# Nanobody substitutions against a Povalibacter MmcQ/YjbR family protein

Target, an MmcQ/YjbR family DNA-binding protein from Povalibacter: MIRTDEVIRLAMALPGTDEHDHWGHRGFRVGEHTYAVLWPVESIAILKLSQDDQHALLSMDPYTFTVDQWAEQGWTKVLLKGITSSDFADQLERAWRLVAPKSALKALDARRG

Starting nanobody, numbered sequentially along the chain: QVQLQESGGGLVQAGGSLRVSCAASGRIFSNYIIAWFRQAPGKEREFLAAMFSDGSTNYGDSVRGRFTISRDYAKNSVDLQLDGLRPEDTAVYYCAATPEADPFLPYSKIKYWGQGTQVTVSS

Folding the sequences together gives this model.
């Protein structure tokens, strides 16, 4: 299980991330590209993932990971009580990497270097 | 093409109520998100409420519990009931529509906007 306040902390730690309103939900973007949305009341995060990552998660744990009509665009619903903080952080970073510009990628790589 | 026209703005005393209406040309309830925004002088445009094609709704935190979005099939409109109005609610209120093809598009990409209706709340 991961708490909604930890989701926010993890997202805001990724370089270039800006929090924004998205239809009354909490969105996380780099530039104008939203990569994650948090629905705190429902305890759901929605991540923009590659098709390969999405398909792997749906196959591995279809209780925790689901999709709706936006699946082809990579949007993947994550039930927060069904995932660890460490696994969520990994998937969140993957989502961020799909939209992050080179400067943000370099900033994260520099922290690890 | 979608055309949107807001109405119902005006001057109201603090604590009062007002209903603003967004009339649409054509049928928009099956494939569009219809939403209300406002913009006060010197501020960025602020999300208030949305009506999704399945009839579900959501609200911005600043207005949750005070504002109510609804649709009127007879008038082909999406209305926003503004209750408990405060001077800080003074703004131009805008109706917007966007196809639900990608609901995560940024607000800067929303294609259809009304011209706005002024709401002024006096102290």
């Amino acid at each position: 299980m991961i708490r909604t306040d930890e989701v926010i902390r993890l997202a805001m730690a990724l370089p270039g991330t800006d929090e924004h309103d998205h239809w009354g939900h909490r969105g996380f973007r780099v530039g104008e590209h939203t990569y994650a949305v948090l629905w705190p009341v429902e305890s759901i995060a929605i991540l923009k993932l590659s098709q390969d990552d999405q398909h792997a998660l749906l196959s591995m744990d279809p209780y925790t990971f689901t999709v709706d009509q936006w699946a082809e665009q990579g949007w993947t619903k994550v039930l927060l009580k069904g995932i660890t903080s460490s696994d969520f952080a990994d998937q969140l970073e993957r989502a961020w990497r799909l939209v992050a510009p080179k400067s943000a990628l370099k900033a994260l790589d520099a922290r690890r270097g | 093409q979608v055309q949107l026209q807001e109405s119902g703005g005006g001057l109201v005393q603090a604590g009062g109520s007002l209903r603003v209406s967004c009339a649409a040309s054509g049928r928009i309830f099956s494939n569009y998100i219809i939403a209300w925004f406002r913009q006060a002088p010197g501020k960025e445009r602020e999300f208030l409420a949305a009506m999704f094609s399945d009839g579900s709704t959501n609200y911005g935190d600043s207005v949750r519990g005070r504002f109510t979005i609804s649709r009127d099939y007879a008038k082909n409109s999406v209305d926003l009931q503004l209750d408990g109005l405060r001077p800080e609610d003074t703004a131009v209120y805008y109706c917007a529509a966007t196809p639900e093809a990608d609901p995560f598009l940024p607000y800067s990409k929303i294609k259809y906007w009304g011209q706005g209706t002024q709401v002024t709340v006096s102290s």

All structures and binding effects described here were computed, and none was measured.

1. The first mutant was N58T/A101Q/F104V. In CDR2, N58 hydrogen-bonded to the backbone of target W23 and lay against G24. In CDR3, the A101 backbone bonded to target Q73, and F104 nestled among target H22, V37, I46 and W75. The prediction was a worse binder, with no reliable pose. Valine may have underfilled that largely hydrophobic pocket, but the three effects could not be separated.

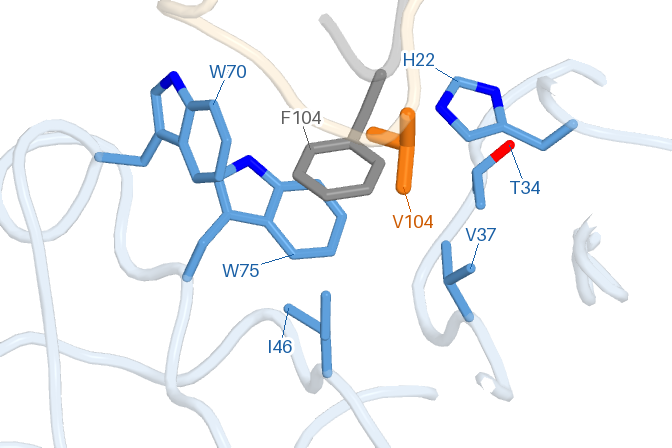
F104V among target H22, V37, I46 and W75, with the old side chain gray, the new one orange and target residues blue. Each close-up shows one of several predicted models, with close polar atoms joined by dashes; some don't hold up in repeat predictions, and the text doesn't count them.

2. N58W/T98L/Y107E replaced N58 and two CDR3 residues that leaned on target W23. Of these, Y107 also bonded to the W23 backbone, and both packed against and hydrogen-bonded to target D21. The substitutions made the nanobody less sticky in the model, and its placement became uncertain. Glutamate near D21 could have been repelled, and the other two replacements may have been too bulky.

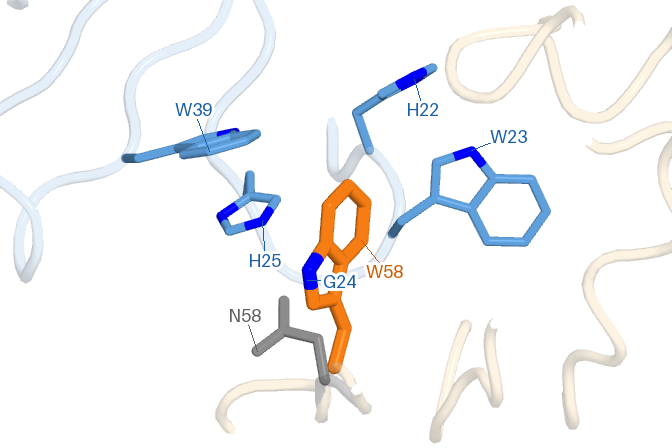
N58W overlaid on the earlier pose, near target W23, G24, H25 and W39.

3. F104N/Y107F changed the ring in the target's pocket and the tyrosine bonded to target D21 and W23. With both in place, predicted binding was weaker than for the current lead, still the starting design. No convincing complex emerged. Asparagine offers little nonpolar surface and phenylalanine lacks tyrosine's hydroxyl, so either could have been responsible.

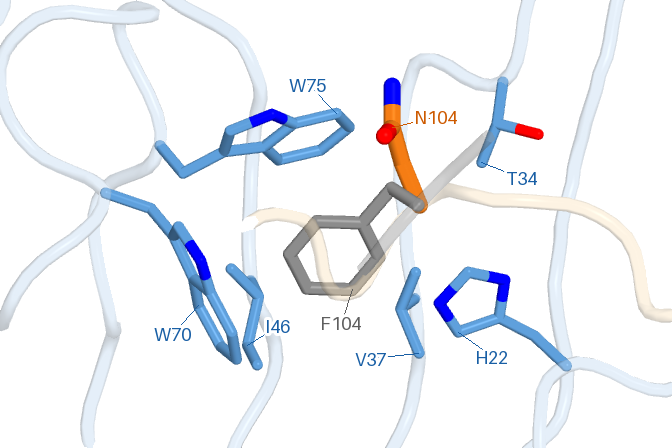
F104N beside target H22, V37, I46 and W75.

4. A50M/E100I altered a CDR2 alanine that only grazed target W23 and a CDR3 glutamate that rested on target W70. The pair was predicted to make the nanobody bind worse, and left no trustworthy contacts to inspect. Methionine may have crowded W23, or the β-branched isoleucine may have disturbed the loop.

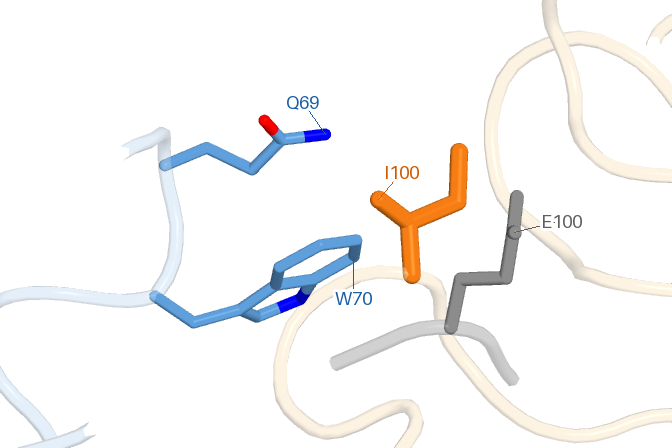
E100I near target Q69 and W70.

5. F104Q, on its own, replaced the ring held by target H22, V37, I46 and W75. The computed result was a worse binder without a well-defined pose. Here the loss belonged to one position. A flexible, polar amide probably could not stand in for a flat hydrophobic ring, which also fitted the mutants carrying valine or asparagine there.

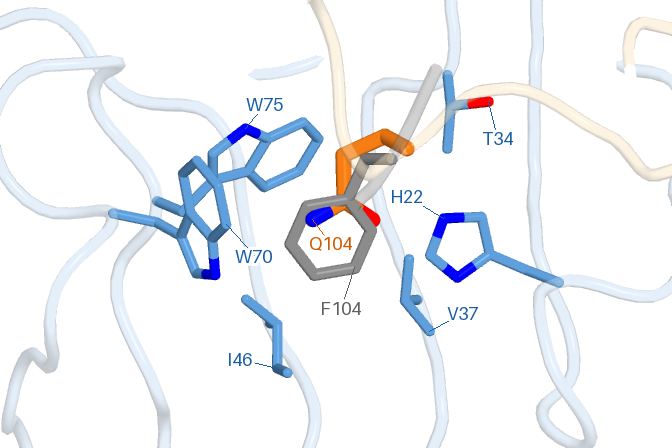
F104Q with target H22, V37, I46 and W75.

6. I33L/P103Q/Y107S involved three neighbors of target W23. I33 packed against it from CDR1, Y107 bridged it and target D21, and P103 bonded through its backbone to target H22 and W23 while touching W70. The mutant was modelled as less sticky and could not be docked with confidence. Serine was probably too short to do the tyrosine's job, though the other substitutions may have contributed.

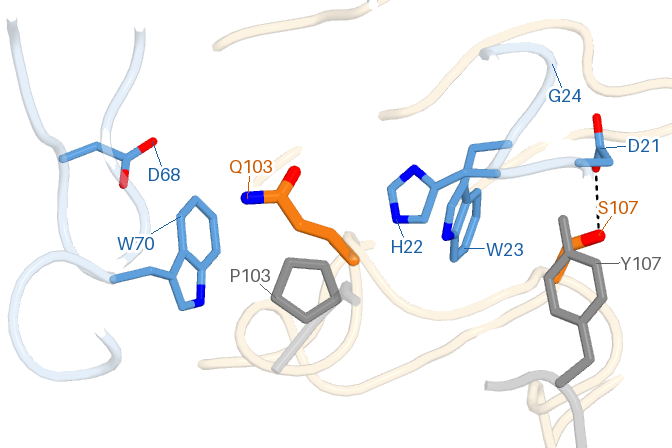
P103Q and Y107S near target D21, H22, W23 and W70.

7. F104H/S108T/K109F changed the pocket phenylalanine and two CDR3 residues near target E32, which S108 hydrogen-bonded to and K109 only brushed. Binding was expected to be weaker than for the current lead, and the pose was unresolved. Histidine kept a ring but may have been too polar for the pocket, while removing the lysine took a positive charge away from E32.

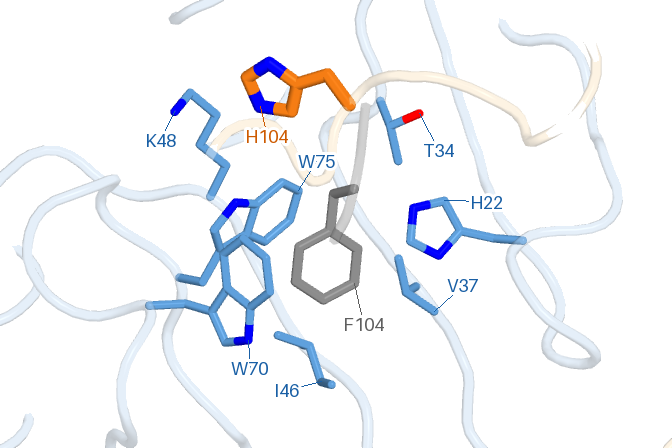
F104H near target H22, V37, I46, K48 and W75.

8. E100F/I110Y put aromatic rings where CDR3 packed against target W70 and W23, respectively. By prediction, this made the nanobody bind worse, with no dependable geometry. Rings can pair well with tryptophan, but they need room, and W23 was already closely surrounded.

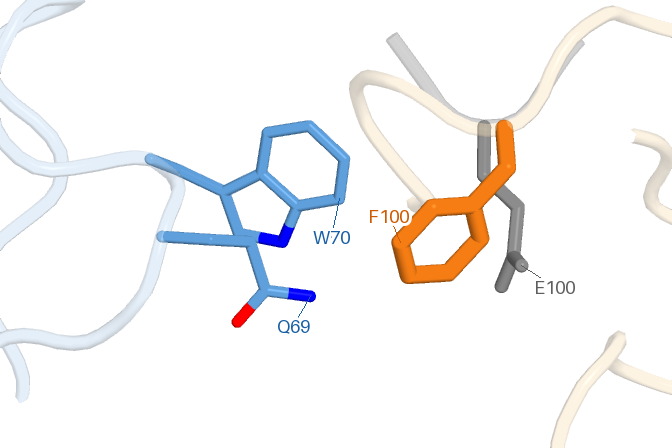
E100F superposed on the earlier pose, beside target Q69 and W70.

9. P103L replaced the proline that touched target W70 and made backbone hydrogen bonds to target H22 and W23. The prediction was a far better binder, and it became the current lead. L103 kept those bonds and the W70 contact, and also packed against H22 and W23. Binder F104 now reached W70, while binder F52 stopped packing on W23 and E100 on W70. The longer hydrophobic side chain probably filled space that proline had left open.

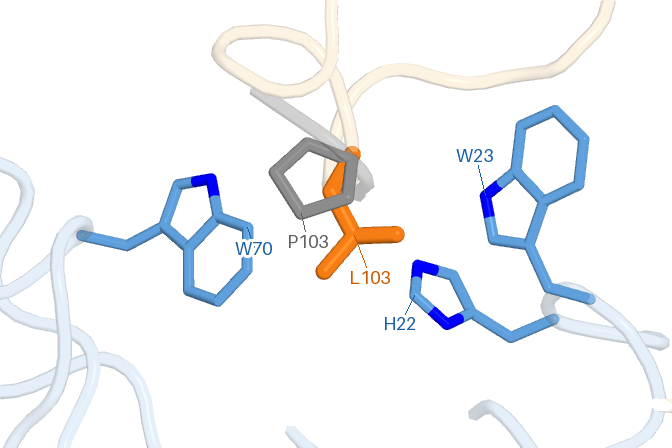
P103L among target H22, W23 and W70.

10. F52S/Y107V/I110F was built on the P103L lead. There, F52 in CDR2 only skimmed target W23, I110 packed against it, and Y107 retained its bonds to target D21 and W23. These substitutions left the nanobody far less sticky in the calculation, with no credible pose. Valine could supply neither the tyrosine's ring nor its hydroxyl, one plausible cause among the three.

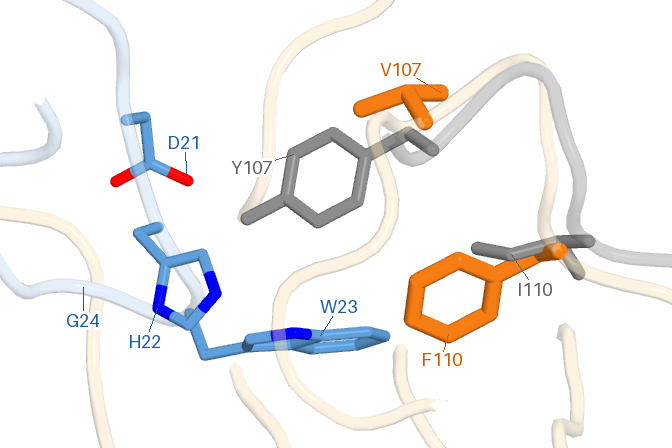
Y107V and I110F placed on the earlier pose, with target D21, H22, W23 and G24.

11. F52W/E100V/Y107G again changed F52 and Y107, along with E100, whose backbone now bonded to target W70. With these in place, modelled binding was far weaker than for the current lead, and the complex was poorly determined. Glycine removed the whole side chain that had spanned target D21 and W23 and may have loosened the loop, although its effect was not isolated.

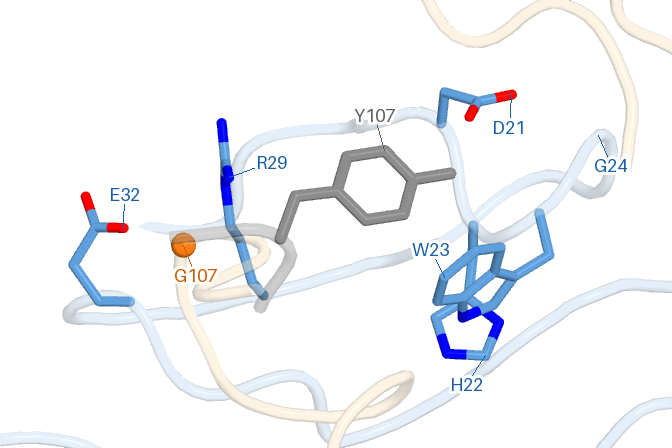
Y107G overlaid on the earlier pose, near target D21, W23 and E32.

12. E100D/I110S shortened the glutamate beside target W70 and swapped the isoleucine on target W23 for a small polar residue. Together they were predicted to make the nanobody bind far worse. Without a reliable pose I could only speculate, but serine would have withdrawn hydrophobic cover from W23, and aspartate may have shifted the loop despite keeping the charge.

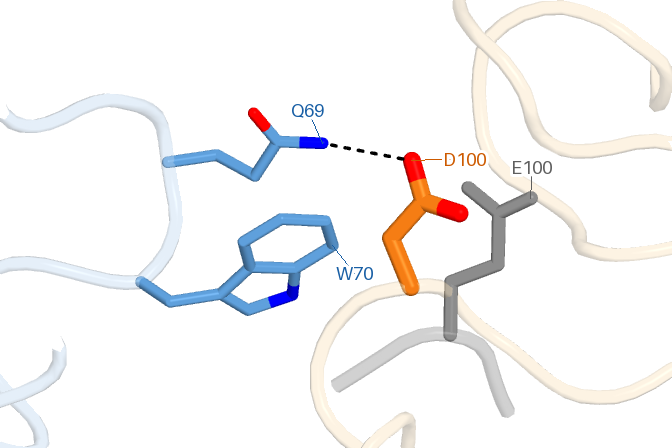
E100D next to target Q69 and W70.

13. N58S shortened the asparagine, which in the current lead hydrogen-bonded to target H25 and the backbone of target W23. The computed outcome was a far worse binder. The nanobody moved, and S58 ended up against target W70. Binder A35 lost its packing on target W23, L103 its packing on H22, and A101 its bond to Q73. Serine apparently gave up the asparagine's bonds without enough nonpolar surface to compensate.

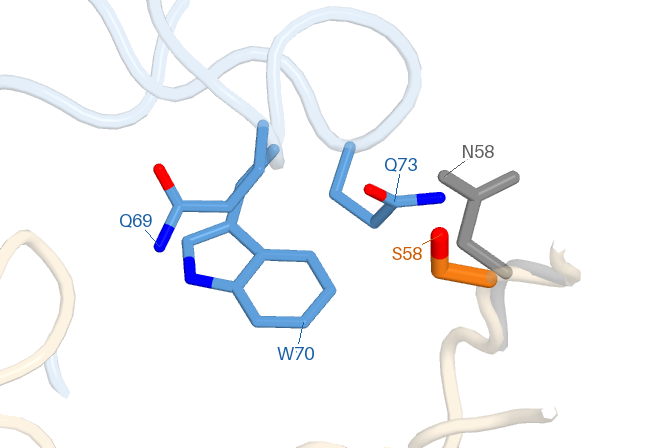
N58S with the old binder laid onto the new pose, near target Q69, W70 and Q73.

14. Y59W enlarged a CDR2 tyrosine that made only glancing contact with target G24. It rendered the nanobody far less sticky in the prediction. The pose shifted, W59 found no consistent partner, and the bond from binder A101 to target Q73 disappeared. The tyrosine's marginal contact did not explain so large a loss.

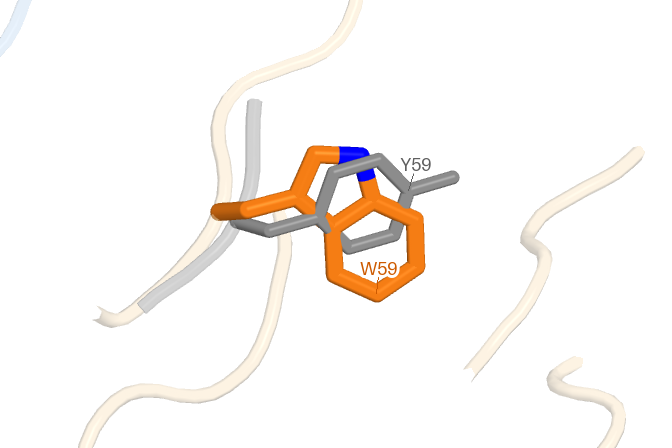
Y59W with the old binder laid onto the new pose and no target residue close enough to be drawn.

15. N58L/Y59W combined that tryptophan with leucine in place of the asparagine bonded to target W23 and H25. Predicted binding was stronger than for the current lead, and both substitutions were carried forward. L58 packed against W23, while W59 stayed at the fringe of W23 and G24. Binder A50 gained packing on target W23 and F52 on target W70, although framework F47 lost target D21. Since Y59W alone had been unfavorable, leucine made the difference on this background, perhaps by replacing hydrogen bonds with hydrophobic contact. N58L was not tested alone.

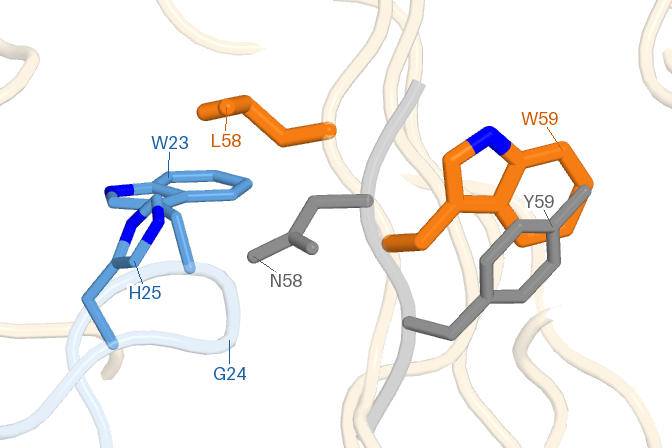
N58L and Y59W beside target W23, G24 and H25.

16. L58S/F104Q replaced the new leucine on target W23 and the phenylalanine contacting target H22, V37, I46, W70 and W75. The pair was expected to make the nanobody bind far worse, and no secure pose was found. Serine at 58 and glutamine at 104 had each been unfavorable in earlier backgrounds, and both probably cost hydrophobic packing here.

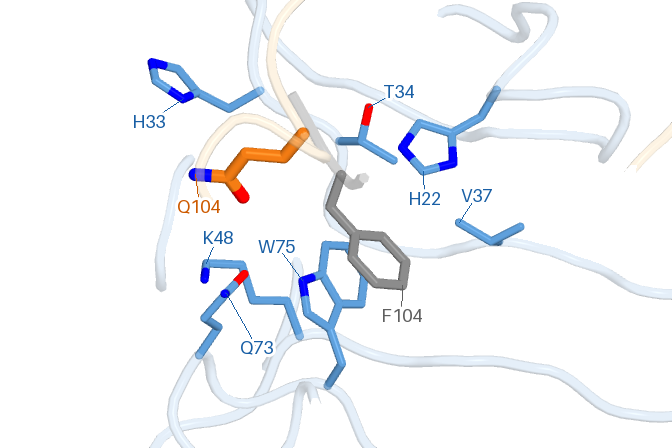
F104Q near target H22, V37, Q73 and W75.

17. W59F/A101T/L103F changed the peripheral tryptophan, the alanine bonded to target Q73, and the leucine that now packed against target W23 and W70. The prediction was a better binder, and all three were kept. F59 remained peripheral, and T101 preserved the backbone bond to Q73. F103 kept its backbone bonds and packed against target H22 as well as both tryptophans, while binder L58 moved from target W23 to W39. A closer aromatic fit at 103 was an attractive explanation, but no mutant isolated it.

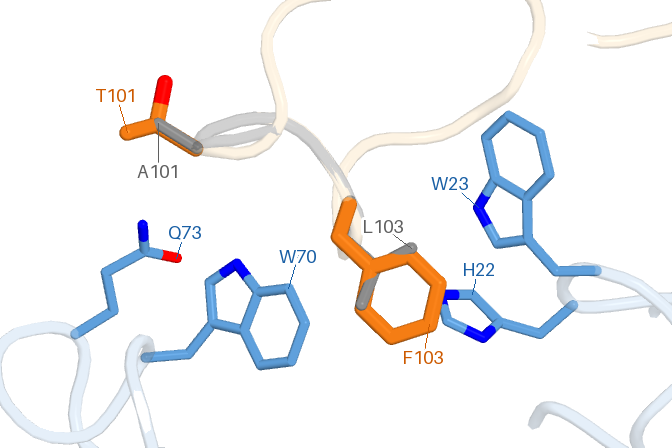
L103F and A101T with target H22, W23, W70 and Q73.

That last mutant was the best overall. It differed from the start by N58L/Y59F/A101T/P103F and was predicted to bind far better, with a confidently modelled interface.

Final nanobody: QVQLQESGGGLVQAGGSLRVSCAASGRIFSNYIIAWFRQAPGKEREFLAAMFSDGSTLFGDSVRGRFTISRDYAKNSVDLQLDGLRPEDTAVYYCAATPETDFFLPYSKIKYWGQGTQVTVSS

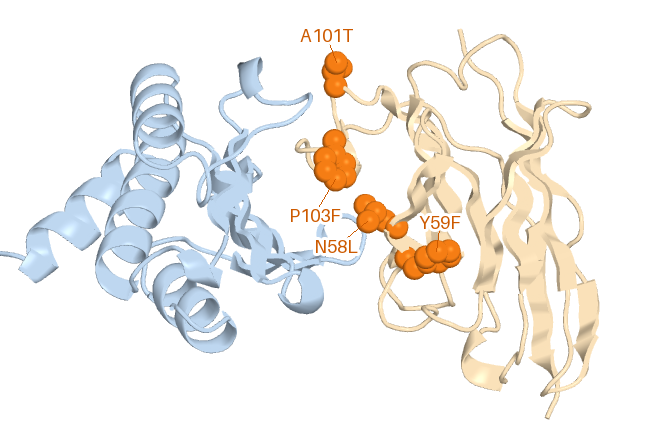
The final complex, with the target pale blue, the binder pale orange and side chains that differ from the start as orange spheres.

The predictions favored a binder that enclosed target W23, here with I33, A35, F37, F47, A50, T98, F103, Y107 and I110. They favored a large hydrophobic residue at binder position 103, leucine or phenylalanine, against target H22, W23 and W70, and phenylalanine at 104 in the neighboring pocket. Binder position 58 did well with leucine, at least beside tryptophan or phenylalanine at 59. Polar anchoring came from binder Y107, bonded to target D21 and W23, and from the CDR3 backbone at 100, 101 and 103, bonded to target W70, Q73, H22 and W23.

The predictions argued against smaller or polar residues at binder position 104, serine at 58, and tryptophan at 59 next to the original asparagine. Every mutant that replaced binder E100, Y107 or I110 also fared worse, but always with other substitutions present, so the case for preserving those three was less direct.